The target is MraZ, the division/cell wall cluster transcriptional repressor from Mycoplasmatota.

Target sequence: MNNIYGQFNRNLDDRNRVILPVKIRDLLGTKFYITIGMNGVIELRSEKEFQKLTESLTYESNFDPLVRKLKRFWLGNSQEIELDSQNRFIIPKTYLDKAAIQKEVLLLGVGDIVEIWNPQVYQQYLDSISEEELLEAANAFASRQNAFK

Starting minibinder: SPSRSRRLRQALLAALAVFADRPDDDLVQILNALRRAAREGNDARIDRLFSMLFRYARRNGYDFDDDQ

The predicted pose of the binder on its target:
């Protein structure tokens, strides 16, 4: 799958629809899957990426009862979404409630998935990260990766 | 300032995301310089390095919302 990196600010309309940015649609396609995790962050996956998740969970669940419970949770909180002719999709109200989204949405491309956040909750997440700790972790990560390239 | 602090965290996370996919020496050099400038309290240099982080992320495919 081609990776998606970026952040896109959008608003829900009065029917809880959001316009999918063209760059994201080009990578996800017009049919994709929406899930919500226990952390309250909405996730979009292409059909291919969703199939990979399903296959991975199925394989692991044969060996681990905890993974079987996780599979049930993940698949039970997943839906197929199809874009309308204006590249919009409905976010189910239950997902909006869990993500604390009222109007504004942030779509965040993080490689193989797209996350959807309440923008204020995302800012609070950023504020919770110590700037000094983040910079030191970034330096350590980048130096380690560069040493092994 | 809180506004600069948020933008720096945003720039760091964006740069690290693209770097993790395709590591290079450029980000390592920027981060080393930024750590030195932060230790020295050199705000002007921090601002220049901050701009370099955003440019690095964009150059490597991180898309900021340019579309409406």
């Amino acid at each position: 799958m081609n990776n998606i990196y970026g952040q896109f600010n959008r608003n829900l309309d009065d029917r809880n629809r959001v316009i999918l940015p063209v760059k994201i649609r080009d990578l996800l396609g017009t049919k994709f899957y929406i899930t919500i995790g226990m952390n309250g962050v909405i996730e979009l996956r292409s059909e291919k990426e969703f199939q990979k998740l399903t296959e991975s969970l199925t394989y692991e669940s044969n060996f681990d009862p905890l993974v079987r419970k996780l599979k049930r949770f993940w698949l039970g909180n997943s839906q197929e979404i199809e874009l309308d002719s204006q590249n919009r999709f409905i976010i189910p109200k239950t997902y909006l409630d869990k993500a604390a989204i009222q109007k504004e949405v942030l779509l965040l491309g993080v490689g193989d998935i797209v996350e959807i956040w309440n923008p204020q909750v995302y800012q609070q997440y950023l504020d919770s990260i110590s700037e000094e700790e983040l910079l030191e972790a970034a330096n350590a990560f980048a130096s380690r990766q560069n040493a092994f390239k | 300032s809180p506004s600069r602090s948020r933008r720096l965290r945003q720039a760091l996370l964006a740069a690290l995301a693209v770097f993790a996919d395709r590591p290079d020496d450029d980000l390592v050099q920027i981060l080393n310089a930024l750590r030195r400038a932060a230790r020295e309290g050199n705000d002007a240099r921090i601002d220049r390095l901050f701009s370099m982080l955003f440019r690095y992320a964009r150059r490597n495919g991180y898309d900021f919302d340019d579309d409406q």

All structures and binding outcomes here were predicted by computation, and none was measured.

The first trial checked Ala17Trp in binder helix 1 and Leu31Asn in helix 2 in silico, and the pair looked like a downgrade. Neither this variant nor the starting design could be placed reliably on the target, so there were no trustworthy contacts to explain the difference.

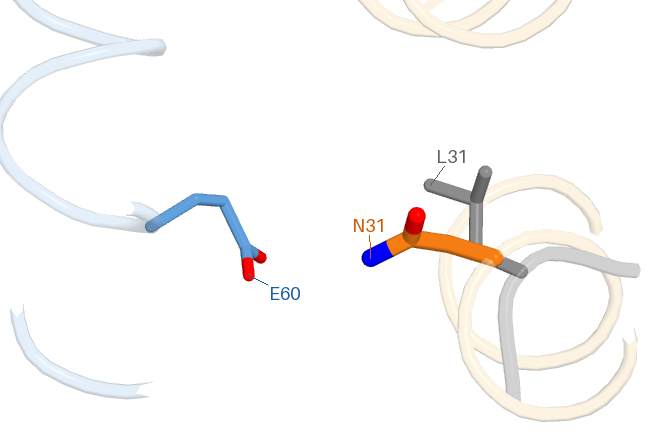
Leu31Asn and target Glu60, with the old binder laid onto the new pose (in close-ups, old side chains are gray, new ones orange and target residues blue). The close-ups each come from a single predicted structure, whose polar contacts are dashed; the description keeps to bonds found in a majority of the models.

After Ala17Leu and Asn32Gln, again made on the starting design, predicted affinity was much higher. A defined pose emerged, with binder Leu17 against target Tyr5 and Val110, and the backbone of Gln32 hydrogen-bonded to target Asn139. Leucine plausibly reached a hydrophobic patch that alanine was too short to cover, though the substitutions were not tested separately. This became the current lead.

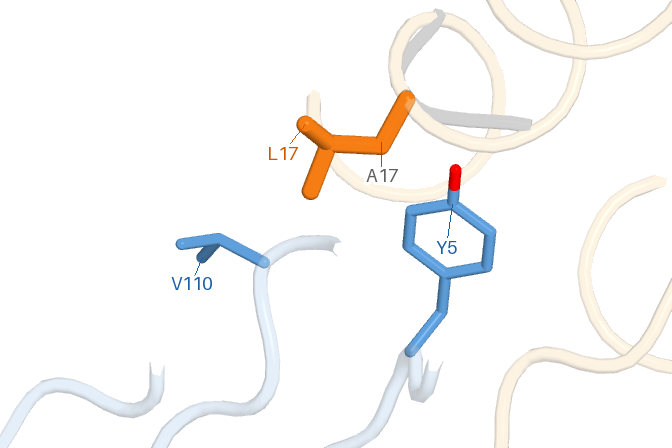
Ala17Leu with target Tyr5 and Val110.

The variant with Arg9Lys in helix 1 and Asp65Gly in the binder's tail, modelled with the target, seemed a far stronger binder. Lys9 kept arginine's hydrogen bonds to the backbone of target Leu126 and Ile129, and extended its packing from Leu126 and Leu134 to Ile129 and Glu131. Gly65 gave up aspartate's contact with target Phe8 and salt bridge to target Arg10, but formed a backbone-to-backbone hydrogen bond with Gln7, perhaps helped by glycine's flexibility. Both substitutions were carried forward.

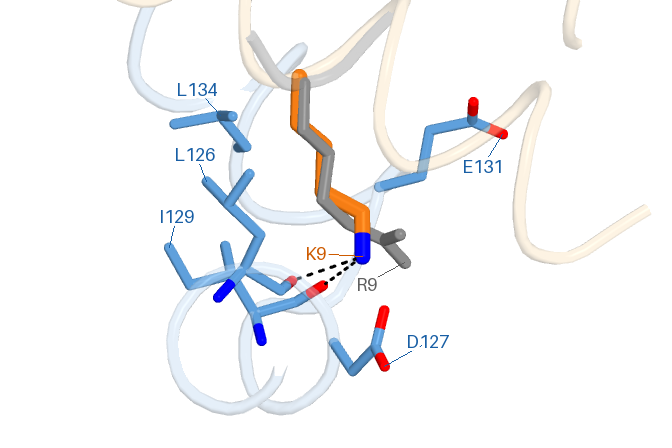
Arg9Lys with target Leu126, Asp127, Ile129, Glu131 and Leu134.

Phe19Leu and Asp21Glu, both in helix 1, made the design bind much worse in the prediction. Leu19 still met target Phe141 and Ala142, but traded packing against Gln145 for a backbone hydrogen bond. Glu21 reproduced aspartate's hydrogen bonds to target Asn3 and Tyr5. New contacts formed elsewhere, while binder Lys9, Val18 and Val28 each lost some packing. Removing the aromatic ring may have loosened the fit.

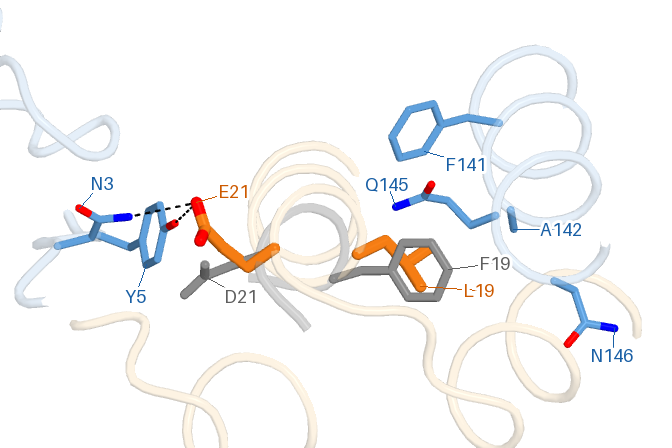
Phe19Leu and Asp21Glu with target Asn3, Tyr5, Phe141, Ala142 and Gln145.

For Leu16Met in helix 1 with Arg35Ile in helix 2, expected binding was far weaker than the current lead's. Met16 kept leucine's contacts with target Ala138 and Phe141. Ile35 stayed against target Leu135 and Asn139 but, being uncharged, lost the salt bridge to Glu136. That was the most obvious suspect, although binder Lys9, Phe19 and Ala20 also shed contacts.

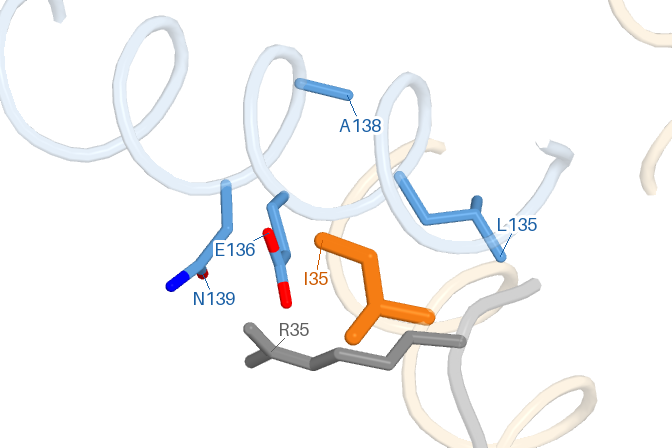
Arg35Ile with target Leu135, Glu136, Ala138 and Asn139.

Val28Leu in helix 2 and Phe50Thr in helix 3 looked like an upgrade in silico. The longer Leu28 lay against target Ala142 and Ser143, where valine had met Ala142 and Asn146. Binder Ser5 gained a hydrogen bond to target Glu131, while Leu16 and Arg35 lost some packing. Position 50 had no lasting target contact in either form, making Leu28 the likelier contributor, though an indirect effect was possible. This variant became the current lead.

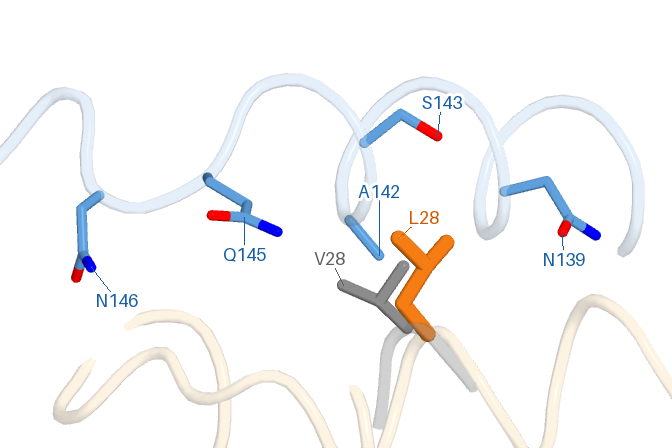
Val28Leu with target Ala142, Ser143 and Asn146.

After Pro23Ser, in the loop following helix 1, and Gln32Glu in helix 2, computed affinity was much lower. Ser23 made fuller contact with target Lys149 than proline had, and Glu32, like glutamine, only grazed target Asn139. The contacts did not explain the drop. Lost loop rigidity or added negative charge near the target's acidic helix might have mattered.

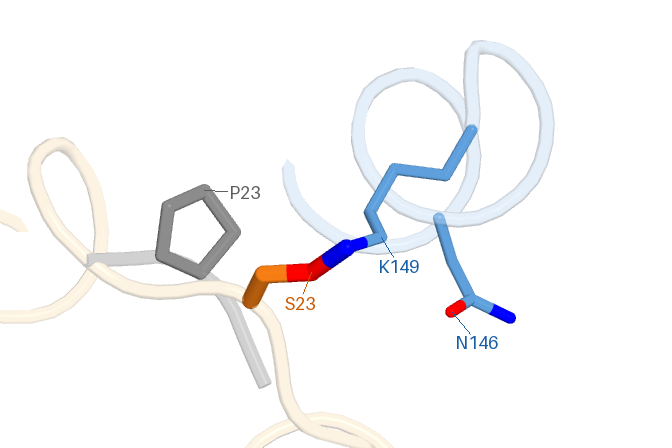
Pro23Ser with target Asn146 and Lys149.

The modelled Leu16Ile and Leu17Ala variant seemed a weaker binder. Ile16 added target Phe141 to the existing Ala138 contact, but Ala17 reached only target Tyr5 and lost Val110. That fitted the idea that position 17 needed enough hydrophobic bulk to span both, although isoleucine's lower helix propensity could also have contributed.

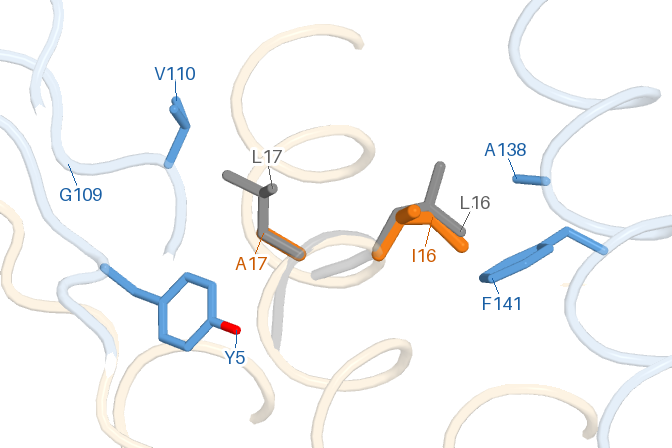
Leu16Ile and Leu17Ala with target Tyr5, Val110, Ala138 and Phe141.

Phe19Trp with Pro23Ala was predicted to make the design bind much worse. Trp19 kept target Phe141 and Ala142 and reached Gln145, but neighbouring binder Ala20 lost Phe141, as if the larger ring had shifted the helix. Ala23 lacked even proline's light contact with target Lys149. Both trials replacing that proline had fared badly, so the ring might not have been the whole cause.

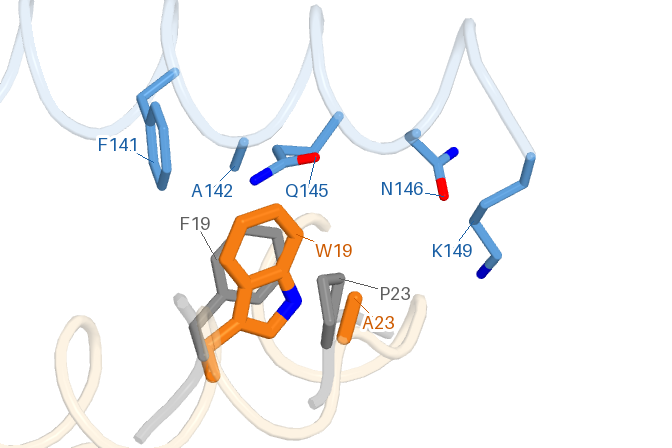
Phe19Trp and Pro23Ala with target Phe141, Ala142, Gln145 and Lys149.

For the loop substitutions Arg22Leu and Asp63Asn, expected binding was weaker than the current lead's. Position 22 had no persistent target contact before or after. Asn63 preserved the backbone pairing with target Tyr5 and Gln7 and added a hydrogen bond to the Tyr5 backbone. However, the neutral amide merely rested against target Lys23, where aspartate had formed a salt bridge, which plausibly accounted for the loss.

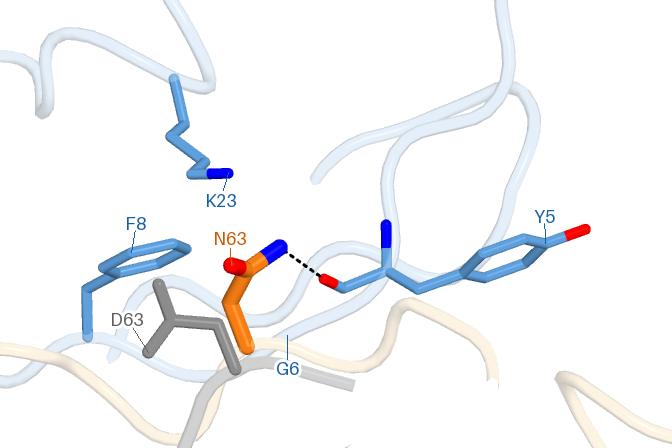
Asp63Asn with target Tyr5, Gly6, Phe8 and Lys23.

Checked in silico, Leu17Ala with Leu31Met looked like a large downgrade. Ala17 again lost target Val110, while Met31 kept leucine's contacts with target Ala138 and Asn139. The fall was steeper than when Leu17Ala accompanied Leu16Ile, so either flexible methionine carried its own cost or Ile16 had cushioned the earlier loss.

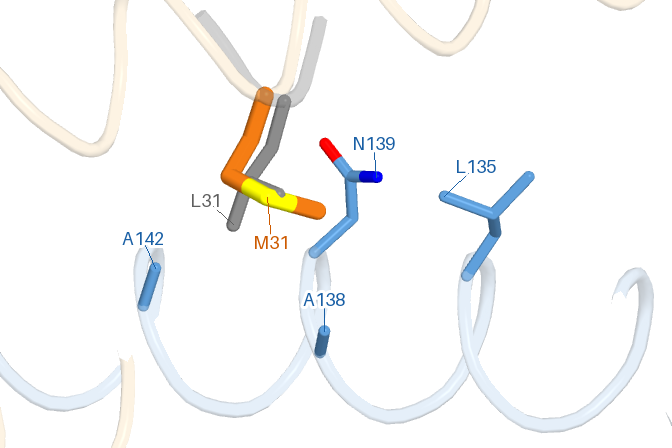
Leu31Met with target Leu135, Ala138, Asn139 and Ala142.

After Phe19Leu and Thr50Ile, predicted affinity was lower. Leu19 still touched target Phe141 and Ala142, and position 50 remained without a stable target contact. Binder Leu28 and Arg35 gained contacts, but Ala20 lost target Phe141 and Asp21 lost target Tyr5. This suggested that phenylalanine helped seat the end of helix 1.

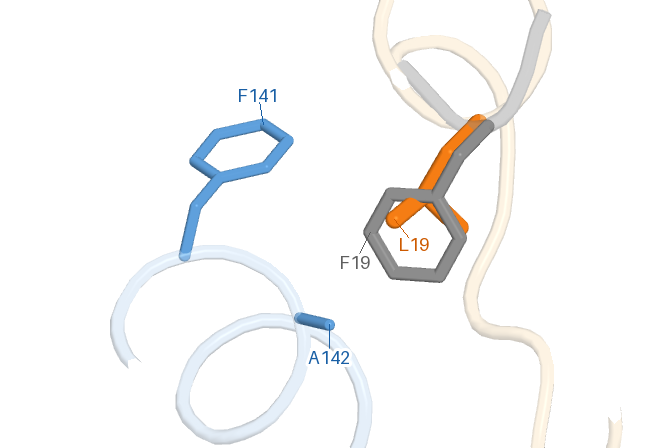
Phe19Leu with target Phe141 and Ala142.

Modelled in the complex, the Leu17Lys and Leu31Phe variant seemed a far weaker binder. Lys17 kept target Tyr5 but lost Val110, bringing a charge to a hydrophobic patch. Phe31 kept target Ala138, added Ala142 and exchanged packing against Asn139 for a backbone hydrogen bond. Binder Val18 lost Tyr5 and Leu28 shifted from Ser143 to Asn146, so both helices may have been displaced.

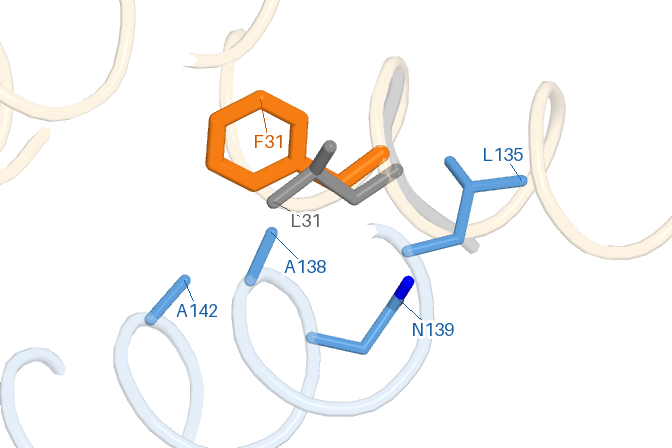
Leu31Phe with target Leu135, Ala138, Asn139 and Ala142.

Leu28Asn and Asp63Trp made the design bind worse in the model. Polar Asn28 kept target Ala142 but lost Ser143. Trp63 maintained the backbone pairing and lay against target Phe8 and Lys23, without the salt bridge. As with asparagine at position 63, simple contact apparently did not replace the charge pair, though Asn28 could have shared the blame.

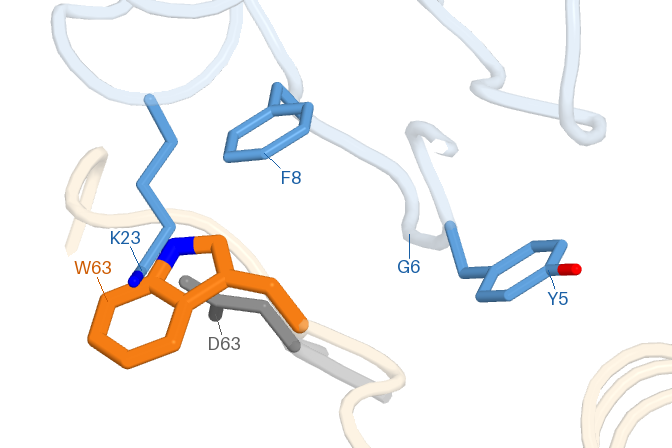
Asp63Trp with target Tyr5, Gly6, Phe8 and Lys23.

For Leu16Lys with Phe19Leu, expected binding fell far below the current lead's. The binder could no longer be placed with confidence. Leu16 had sat against target Ala138, and Phe19 against Phe141 and Ala142. Since earlier Phe19Leu variants had kept a defined pose, a charge on this hydrophobic face was the likelier disruption.

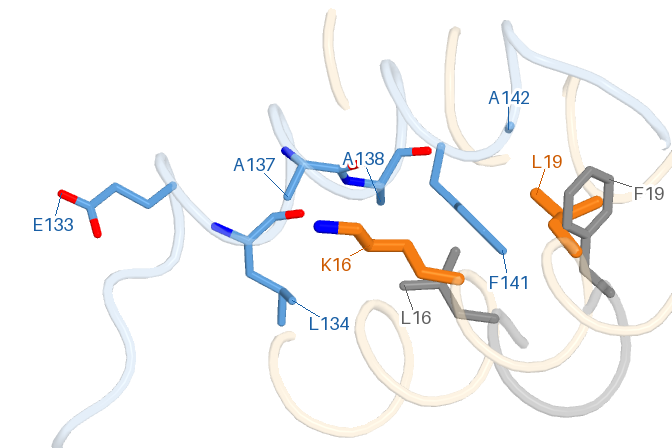
Phe19Leu and Leu16Lys, laid onto the earlier design's pose, with target Leu134, Ala138, Phe141 and Ala142.

Ser5Tyr and Asp21Asn, at opposite ends of helix 1, looked like a downgrade in silico. Tyrosine replaced serine's hydrogen bond to target Glu131 with packing, and binder Leu8 lost its contact with that glutamate. Asn21 lay against target Tyr5 as aspartate had. A small hydrogen-bond donor at position 5 probably suited the glutamate better than a bulky ring.

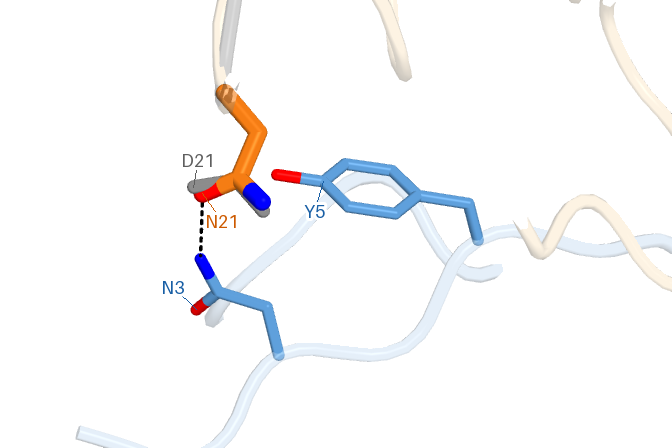
Asp21Asn with target Asn3 and Tyr5.

After Ala20Phe in helix 1 and Phe64Leu in the tail, computed affinity was lower. Phe20 met target Phe141, as alanine already had, and found no new partner. Leu64 only brushed target Gln7, against which phenylalanine had packed. The added bulk seemed to offer little, while the smaller tail residue gave up contact.

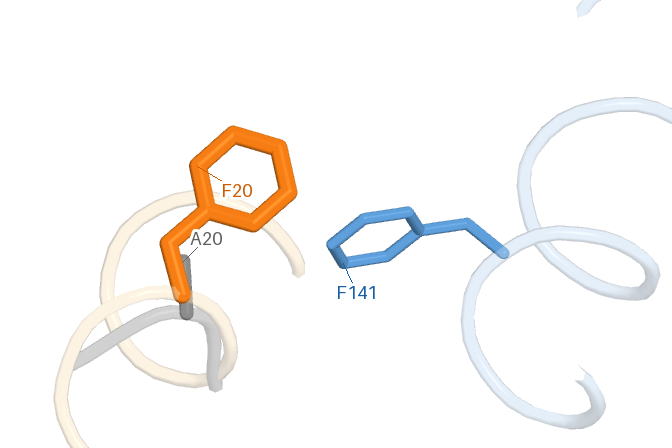
Ala20Phe with target Phe141.

The modelled Leu17Phe and Tyr62Ala variant seemed a much weaker binder. Phe17 retained both target Tyr5 and Val110. In the tail, Tyr62 had covered target Tyr5, Gly6 and Gln7 and hydrogen-bonded to Gln7, whereas alanine kept only Tyr5. Losing that ring was the clearest explanation, and new hydrogen bonds from binder Asp21 to target Asn3 and Tyr5 did not make up the difference.

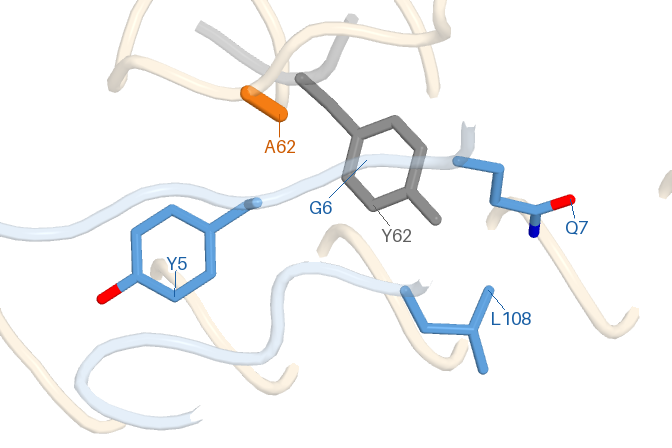
Tyr62Ala with target Tyr5, Gly6, Gln7 and Leu108.

Lys9Arg and Arg35Asn were predicted to make the design bind far worse. Arg9 kept the hydrogen bonds to the target backbone but lost packing against Ile129, and binder Ser5 lost its bond to target Glu131. Asn35 hydrogen-bonded to target Asn139 but gave up the Glu136 salt bridge. Both changes agreed with earlier trials favoring Lys9 and Arg35, though neither was isolated.

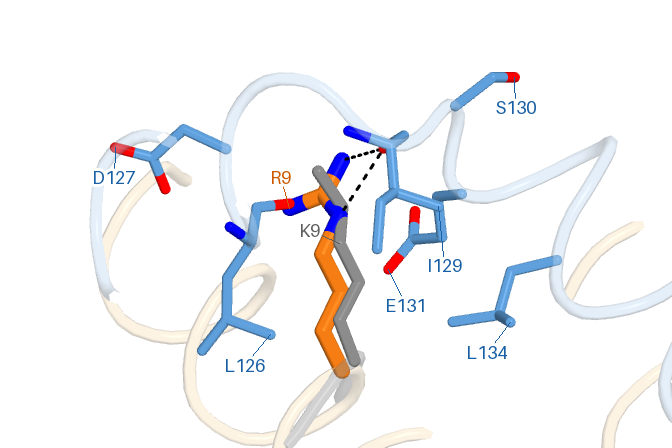
Lys9Arg with target Leu126, Ile129, Glu131 and Leu134.

The best design overall carried Arg9Lys, Ala17Leu, Val28Leu, Asn32Gln, Phe50Thr and Asp65Gly. It had a confidently modelled interface and was predicted to bind far better than the starting design.

Final sequence: SPSRSRRLKQALLAALLVFADRPDDDLLQILQALRRAAREGNDARIDRLTSMLFRYARRNGYDFGDDQ

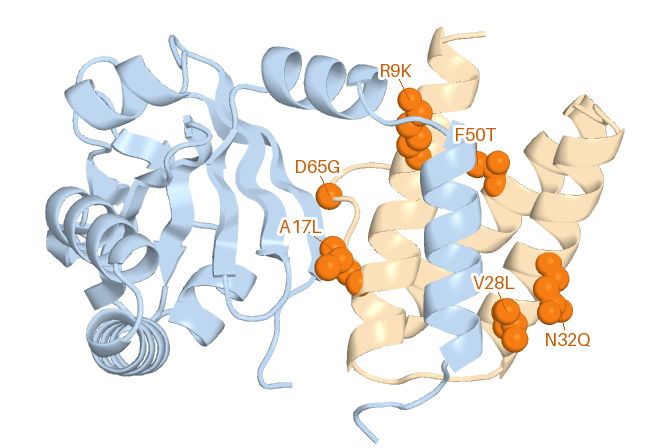
The final complex, with the target pale blue, the binder pale orange and side chains that differ from the start as orange spheres.

For this target, the predictions favor a hydrophobic binder face against the helix bearing Leu134, Leu135, Ala138, Phe141 and Ala142. Binder Leu12, Leu13, Leu16, Phe19, Ala20, Leu28, Leu31 and Leu34 supplied it, while Leu17 spanned target Tyr5 and Val110.

Around that face, they favor Lys9 at the backbone of target Leu126 and Ile129, a small donor at position 5 for Glu131, and Arg35 opposite Glu136. Binder Arg6 also paired with target Asp127, though it was never varied. Along the target's Tyr5 to Phe8 strand, they favor aromatic Tyr62 and Phe64, backbone pairing through Asp63 and Gly65, and a negative charge at 63 for target Lys23.

The changes to avoid appear to be charges at binder positions 16 or 17, smaller side chains at 17, 19, 62 or 64, extra bulk at 19 or 31, replacing Pro23, and neutralizing Arg35 or Asp63. Every trial changed two residues, so each of these preferences remains an inference.